The target was the EIIA subunit of a bacterial PTS transporter, with this sequence: MRLSDLFSDENIELDFPPAEKEKLLEEIIKDLDSKALIKDYDLTLQHVIEREKVMSTGIGNGVAIPHAYSDGVNQLVAGFFRTSHGVDFSAVDGKAVDLIFIILGPKENRRDHIKILAKISRLLHHEEFREGLRKAPTPKAVFDVFKRFGDR

The starting design was a minibinder of 77 residues: SKIEEIKKEIEIIIREMRKLATPEVYQILLEELEEFKEEIVKANNEKNLEMFLQLLKMTFELFKEYYKMEKAKEKQQ

Predicted complex (target, then binder):
């Protein structure tokens, strides 16, 4: 599965309004729901919030990867959200987060879920990838960054 | 050192994940995470090692959640 296969204009949002972590996650799921990517809004939001409370998904360098198994989606769903200002995600390095990748999927997609989580995280270790995402002026430019770095 | 402590914790978590892995999940771990681990360890960068450790912790939580569900289904059958 290629990274670019998971993304389109519908699930790439730039200049997303910052908010406190739980409110931000609520707005992210609301945005995906408004684009018909969510089957059950309340269930999906519940599962993401519960997962985040177990352990912060702020992995450092301004990046968070909120994720959950949820029957609130019919298939593997991903989204990229860039906020205009950093958000406190209780990240491992204490830094605010502005790059957010959300990954949702039913349990039947566990294998693909793990592969995508690992692939996105591997790319996010590279400063060039993170800076490419930060400097992208449009969702199309973000998509080109995904193709340049993420499609083997 | 801090770097060596992080490396030791990485090995512990991978070992614990293997105890819970089905053959399919175990294979995914070996193909994806071990290759990535080799890159991160060679780079020997503290921030990247911490980031990888967090990835492992998040993945381990997914393994535990999945394992519990599979065990519940087996008891019902």
């Amino acid at each position: 599965m290629r990274l670019s296969d998971l993304f389109s204009d519908e699930n790439i949002e730039l200049d997303f309004p910052p908010a406190e972590k739980e409110k931000l996650l609520e707005e992210i799921i609301k945005d995906l729901d408004s684009k018909a990517l969510i089957k059950d809004y309340d269930l999906t939001l519940q599962h993401v919030i519960e997962r985040e409370k177990v352990m912060s998904t702020g992995i450092g360098n301004g990046v968070a990867i909120p994720h959950a198994y949820s029957d609130g989606v019919n298939q593997l769903v991903a989204g990229f959200f860039r906020t205009s200002h950093g958000v406190d995600f209780s990240a491992v390095d204490g830094k605010a987060v502005d790059l957010i990748f959300i990954i949702l999927g039913p349990k039947e997609n566990r294998r693909d879920h793990i592969k995508i989580l690992a692939k996105i995280s591997r790319l996010l270790h590279h400063e060039e990838f993170r800076e490419g995402l930060r400097k992208a002026p449009t969702p199309k430019a973000v998509f080109d960054v995904f193709k340049r770095f993420g499609d083997r | 050192s801090k770097i060596e402590e992080i490396k030791k914790e990485i090995e512990i978590i991978i070992r614990e994940m293997r105890k819970l892995a089905t053959p399919e999940v175990y294979q995914i771990l070996l193909e994806e995470l071990e290759e990535f681990k080799e890159e991160i360890v060679k780079a020997n960068n503290e921030k990247n090692l911490e980031m990888f450790l967090q990835l492992l912790k998040m993945t381990f939580e997914l393994f535990k959640e999945y394992y519990k569900m599979e065990k519940a289904k087996e008891k019902q059958q």

The site on the target had two sides. One was a helical face running from Arg110 to His125, where basic residues surrounded Ile114, Leu117 and Ala118. The other comprised Val54, Met55 and the loop through Ile59, beside the strand residues His67 and Tyr69. The binder's second helix lay along the helical face, and its third reached both sides. All structures were computed, and every effect described here came from a model's rating of the predicted interface, not from measurement.

The first variant, E24D+E65W, was less likely to bind than the starting design, by the model. In the binder's second helix, Glu24 had formed a salt bridge with the target's Arg111, while Glu65, in the third, had only grazed Arg51 and Tyr69. The variant could not be placed with confidence, so its contacts were unknown. Aspartate's shorter reach or tryptophan's bulk might have been responsible. The starting sequence remained the working design, the one on which the next variant was built.

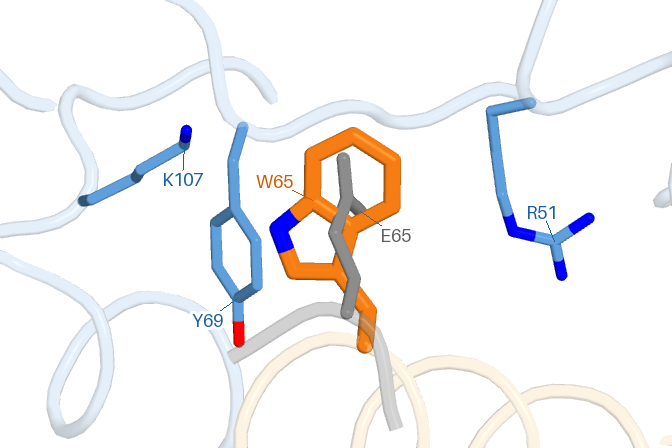
E65W is shown near the target's Arg51, Tyr69 and Lys107, with the old side chain gray, the new one orange and target residues blue. Here and below, any dashes link polar atoms that lie close in one sampled model; the text follows the consensus of the predictions, so the two can differ.

I28W+L62E also reduced predicted binding. The binder's Ile28 had rested against the target's Arg111 and Lys115, and its Leu62 against the rings of His67 and Tyr69. Again no reliable arrangement emerged. Putting a charge between those rings could have been costly, but its effect could not be separated from that of the tryptophan. Both substitutions were dropped.

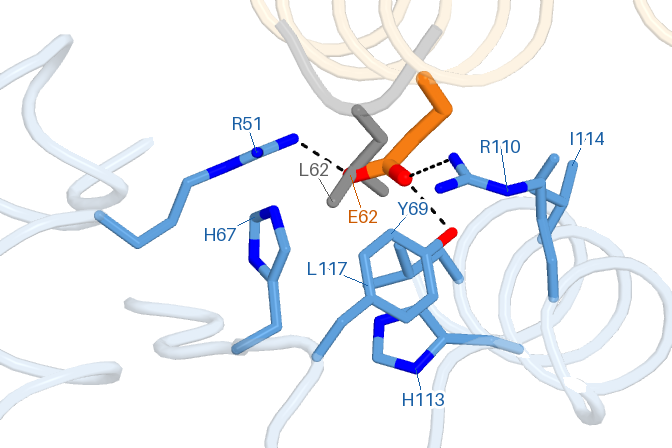
L62E is shown with target residues including His67, Tyr69 and Ile114.

With Q54A+M58N, predicted affinity rose sharply. Both positions lay in the binder's third helix, facing the target's loop. Gln54 had hydrogen-bonded to the backbone of the target's Ser56, and Met58 had leaned on Thr57, Ile59 and His67. Now the binder's Asn58 made the bond to Ser56, added another to Arg51, and still touched Thr57 and His67. The small Ala54 fitted against the target's Ile59 and Val92. A short amide suits an exposed backbone, and the two smaller side chains may have let the helix settle closer, since the binder's Met51 also gained the target's Val63. The pair shared the credit and entered the working design together.

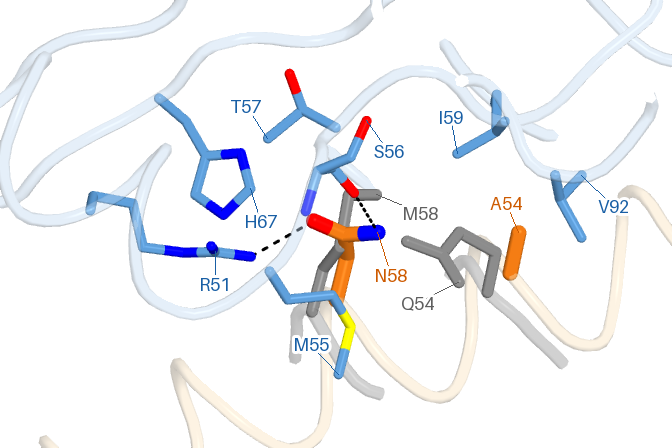
Q54A+M58N is shown with target residues including Arg51, Ser56, Ile59 and Val92.

M51L+L55S+L62M+Y66R was predicted to bind far worse and was discarded. It altered much of the third helix's contact face. The binder's Met51 had spanned the target's Ile59, Asn61, Val63, Leu124 and His125. Its Leu55 had touched Ser121, its Leu62 had met His67, Tyr69 and Ile114, and its Tyr66 had lain against Arg110. The model found no dependable placement. Serine offered less nonpolar surface, and arginine brought a positive charge toward a basic patch, but no single substitution could be blamed.

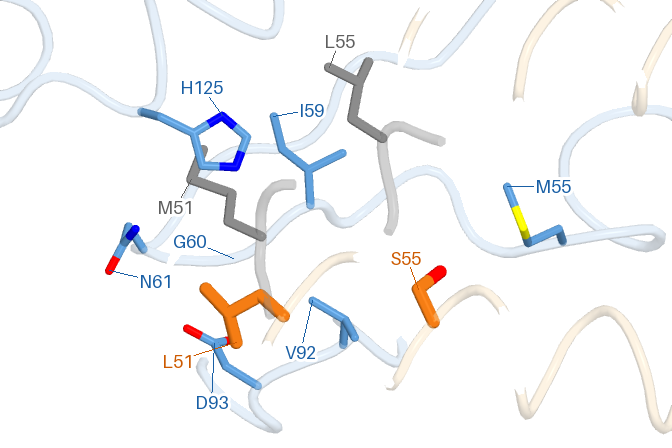
M51L+L55S is shown with target residues including Ile59, Asn61 and His125.

L62K, on its own, greatly reduced predicted binding. The binder's lysine kept leucine's contacts with the target's His67, Tyr69 and Ile114, reached Leu117, and even hydrogen-bonded to His113. Those additions evidently did not compensate, probably because a charged amine had to shed water to enter a largely nonpolar pocket. Leucine stayed.

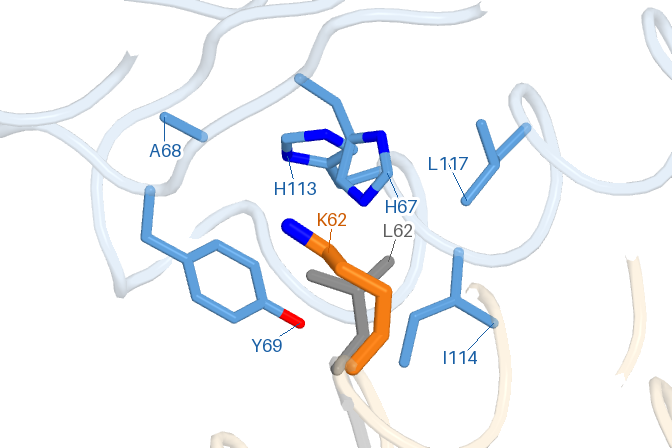
L62K is shown with target residues including His67, Tyr69, His113 and Ile114.

F36I was predicted to diminish binding. From the binder's second helix, Phe36 had covered the target's Ser121, Arg122 and His125, whereas isoleucine reached only Arg122. Nearby, the binder's Leu29 gained the target's Ile114 and its Ile28 lost Arg111. A broad, flat ring seemed better able to span this stretch of helix, and phenylalanine was retained.

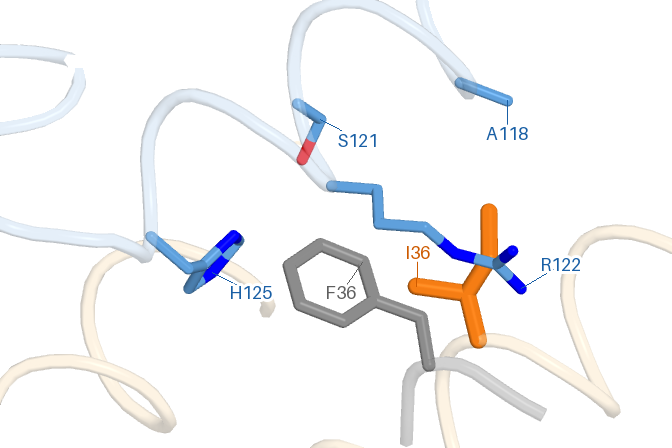
F36I is shown beside the target's Ala118, Ser121, Arg122 and His125.

For L55F, predicted binding was improved. In the working design, the binder's Leu55 had contacted only the target's Ser121. Phenylalanine kept that contact and extended to Leu117 and Ala118. The small side chains of alanine and serine presumably left a hollow on the target helix that the larger ring filled more completely. This substitution was carried forward.

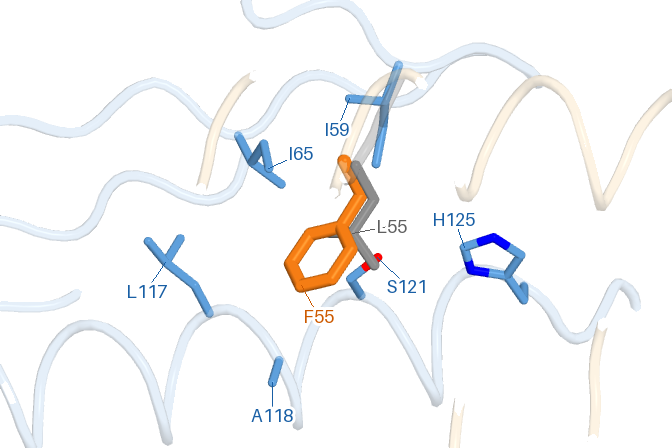
L55F is shown with target residues including Leu117, Ala118 and Ser121.

Predicted affinity fell with N48E. Near the start of the third helix, the binder's Asn48 had sat against the target's His125, with a backbone hydrogen bond between them. Glutamate lost the bond and scarcely reached the histidine. The short, neutral amide apparently fitted better than a longer, charged group, so it stayed.

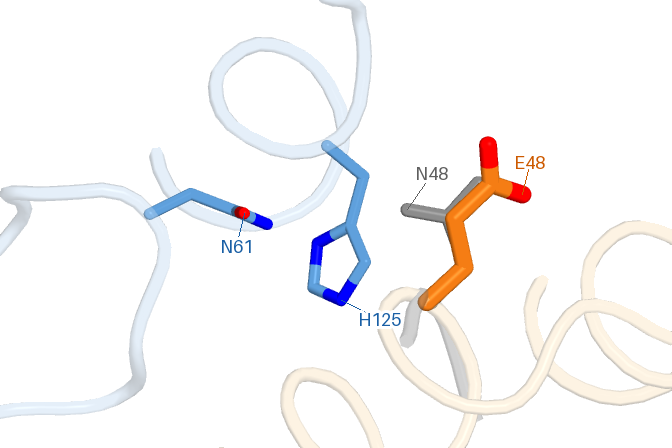
N48E is shown near the target's Asn61 and His125.

I28E+E50L left predicted binding essentially unchanged. The binder's Ile28 had no consistent partner at this stage, and glutamate formed a salt bridge with the target's Lys115. At binder position 50, glutamate had merely brushed the target's Val92, while leucine lay against both Val92 and Asp93. Meanwhile, the binder's Phe55 lost Leu117. Gains at the rim may have been offset by that loss, or may simply have been worth little. Neither substitution was kept.

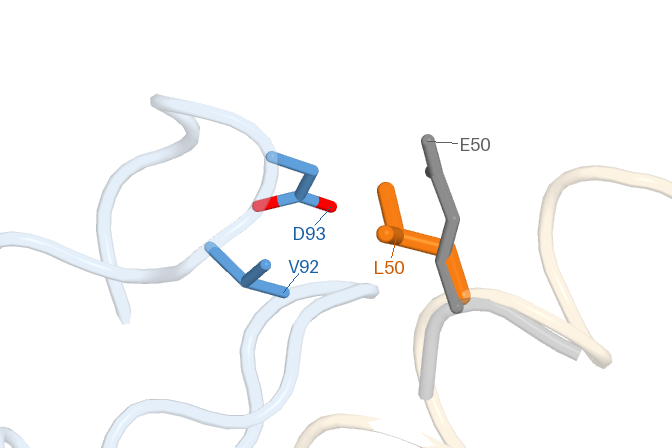
E50L is shown beside the target's Val92 and Asp93.

F52M was much less likely to bind, by the model, and was set aside. The binder's Phe52 had both touched the target's His125 and shared a backbone hydrogen bond with it. Methionine kept only the touch. The second helix also rearranged its contacts: the binder's Phe36 lost Ser121 and His125, and Glu39 lost its salt bridge to Arg122, although Ile28, Glu32 and Glu35 picked up contacts. This suggested that position 52 helped hold the neighboring helix in place, and that flexible methionine did so poorly.

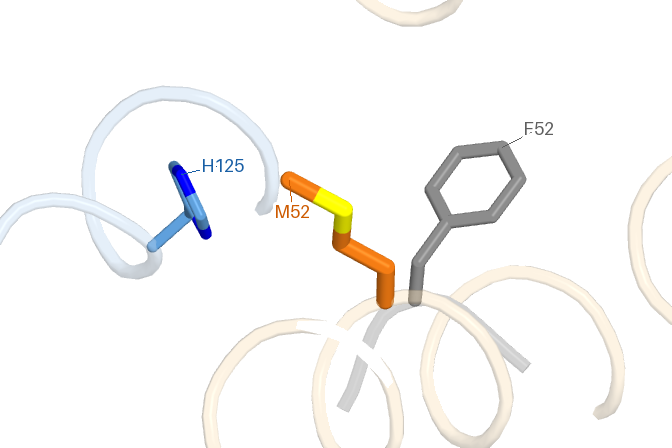
F52M is shown next to the target's His125.

E32Y made no appreciable difference to predicted affinity. In the second helix, the binder's Glu32 had hardly reached the target's Arg122, and tyrosine lay across Ala118 and Lys119. The added contact, perhaps too exposed to matter, brought no evident benefit, and the working design kept glutamate.

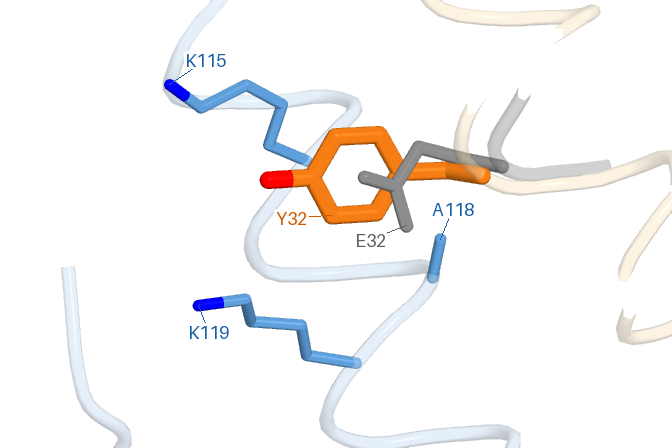
E32Y is shown with the target's Lys115, Ala118 and Lys119.

With E61D, predicted binding was again about the same. The binder's Glu61 had rested on the target's Val54 and Met55, and the shorter aspartate lost steady contact with both. Elsewhere, the binder's Asn58 gained a backbone hydrogen bond with His67, its Ile28 touched Lys115, and Tyr66 replaced Phe63 against the target's Ile114. An acid may have been contributing little on this nonpolar patch to begin with. The substitution was not adopted.

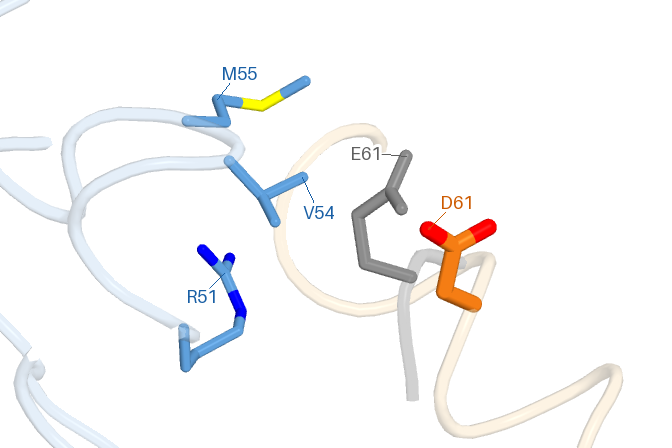
E61D is shown near the target's Arg51, Val54 and Met55.

L29I+A43M+K47S+E61I was predicted to boost binding. The binder's positions 29, 43 and 47 had all lacked steady partners. Now Ile29 met the target's Ile114, Met43 just brushed His126, and Ser47 hydrogen-bonded to Asn61. The binder's Ile61 covered the target's Val54 and Met55, a natural match for a hydrocarbon side chain, and also reached Arg51. In addition, the binder's Leu62 gained a backbone hydrogen bond with Tyr69, Tyr66 took over from Phe63 on Ile114, and Asn48 eased away from His125. No substitution could be credited individually, and all four joined the working design.

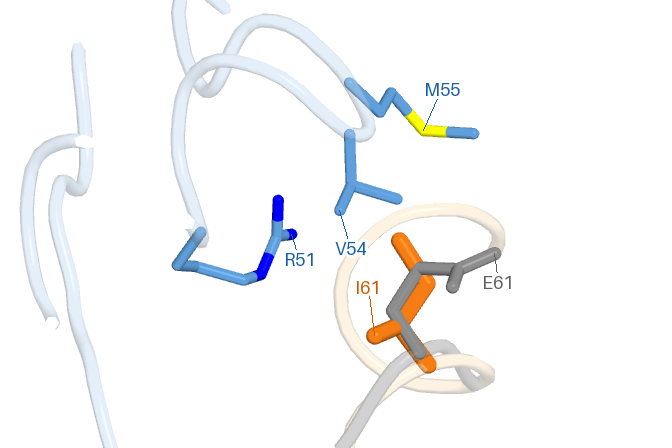
E61I is shown with the target's Arg51, Val54 and Met55.

F52L was predicted to bind about as well as the working design. Leucine gave up the ring's contact with the target's His125 but preserved the backbone hydrogen bond, and the binder's Phe55 gained the target's Ile65. An aromatic ring therefore seemed dispensable here. Unlike methionine in the earlier background, leucine left the second helix's contacts intact, which may explain the difference. Phenylalanine remained.

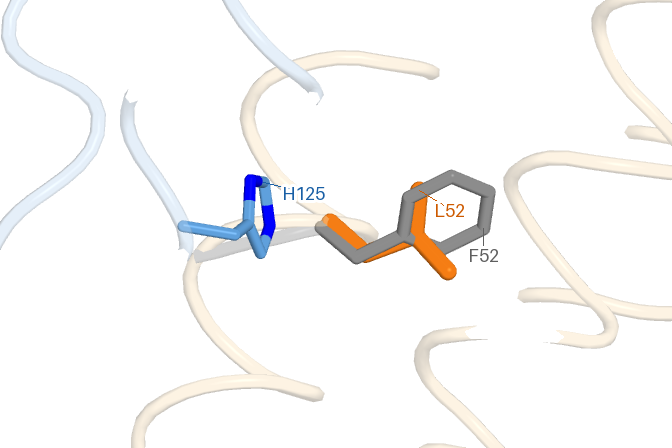
F52L is shown next to the target's His125.

Predicted affinity fell steeply with E39K+A54I+L62I+F63M. Lysine at binder position 39 removed the salt bridge to the target's Arg122. The binder's Ile62 kept only His67, losing Tyr69, Ile114 and the backbone hydrogen bond, perhaps because isoleucine branches closer to the main chain than leucine. Its Ile54 added a contact with the target's Met55, Met63 remained as marginal as Phe63 had been, and Phe36 lost Ser121. The charge reversal and the poorer fit at position 62 were plausible causes, though neither was isolated. All four were rejected.

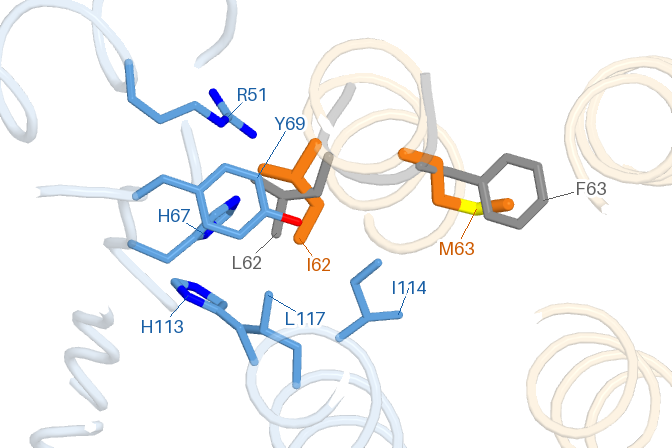
L62I+F63M is shown with target residues including His67, Tyr69 and Ile114.

I28E alone left predicted binding much as it was. The binder's Ile28 had by now been lying against the target's Arg111 and Lys115, and glutamate formed salt bridges with both. Exposed charge pairs compete with water, so they may have been worth no more than the packing they replaced. Isoleucine was kept.

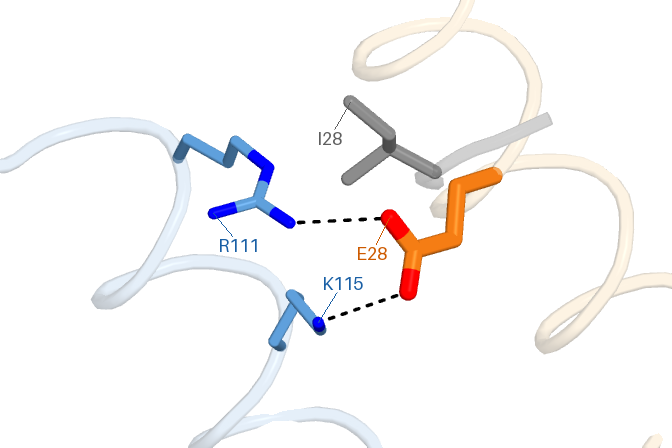
I28E is shown beside the target's Arg111 and Lys115.

The best design overall carried L29I+A43M+K47S+Q54A+L55F+M58N+E61I. It had a confidently modelled interface and was predicted to bind far better than the start. Its sequence was: SKIEEIKKEIEIIIREMRKLATPEVYQIILEELEEFKEEIVKMNNESNLEMFLAFLKNTFILFKEYYKMEKAKEKQQ

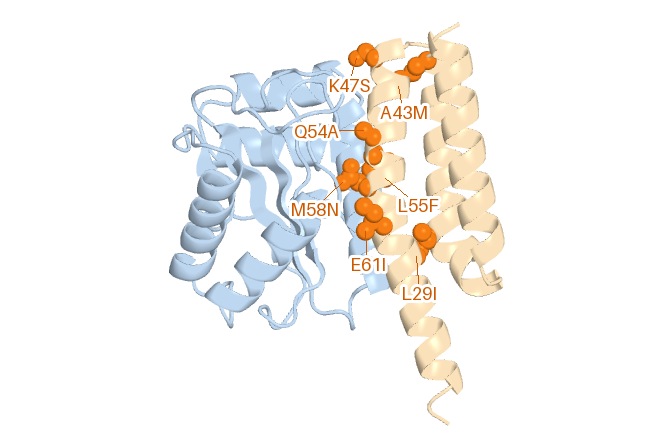
The final complex is shown with the target pale blue, the binder pale orange and the side chains that differ from the start as orange spheres.

For this target, the predictions favored a largely nonpolar third helix with a few well-placed hydrogen bonds. At binder position 55 they preferred phenylalanine, over the target's Leu117, Ala118 and Ser121, and at 62 leucine, among His67, Tyr69 and Ile114. They favored alanine at 54 paired with asparagine at 58, facing the target's Ser56 loop and Arg51. Isoleucine at 61 and serine at 47 belonged to a favorable set, while the binder's Met51 made broad contact but was never varied alone.

Around the target's Arg122 and His125, the predictions favored phenylalanine at binder position 36, asparagine at 48, and phenylalanine or leucine at 52. Glutamate at 39 supplied a matching charge, although its separate value was untested. They argued against a charge at 62, isoleucine at 36, glutamate at 48 and methionine at 52. Added contacts at rim positions 28, 32 and 50 brought no clear predicted gain, so the fit at the center of the site appeared to matter more.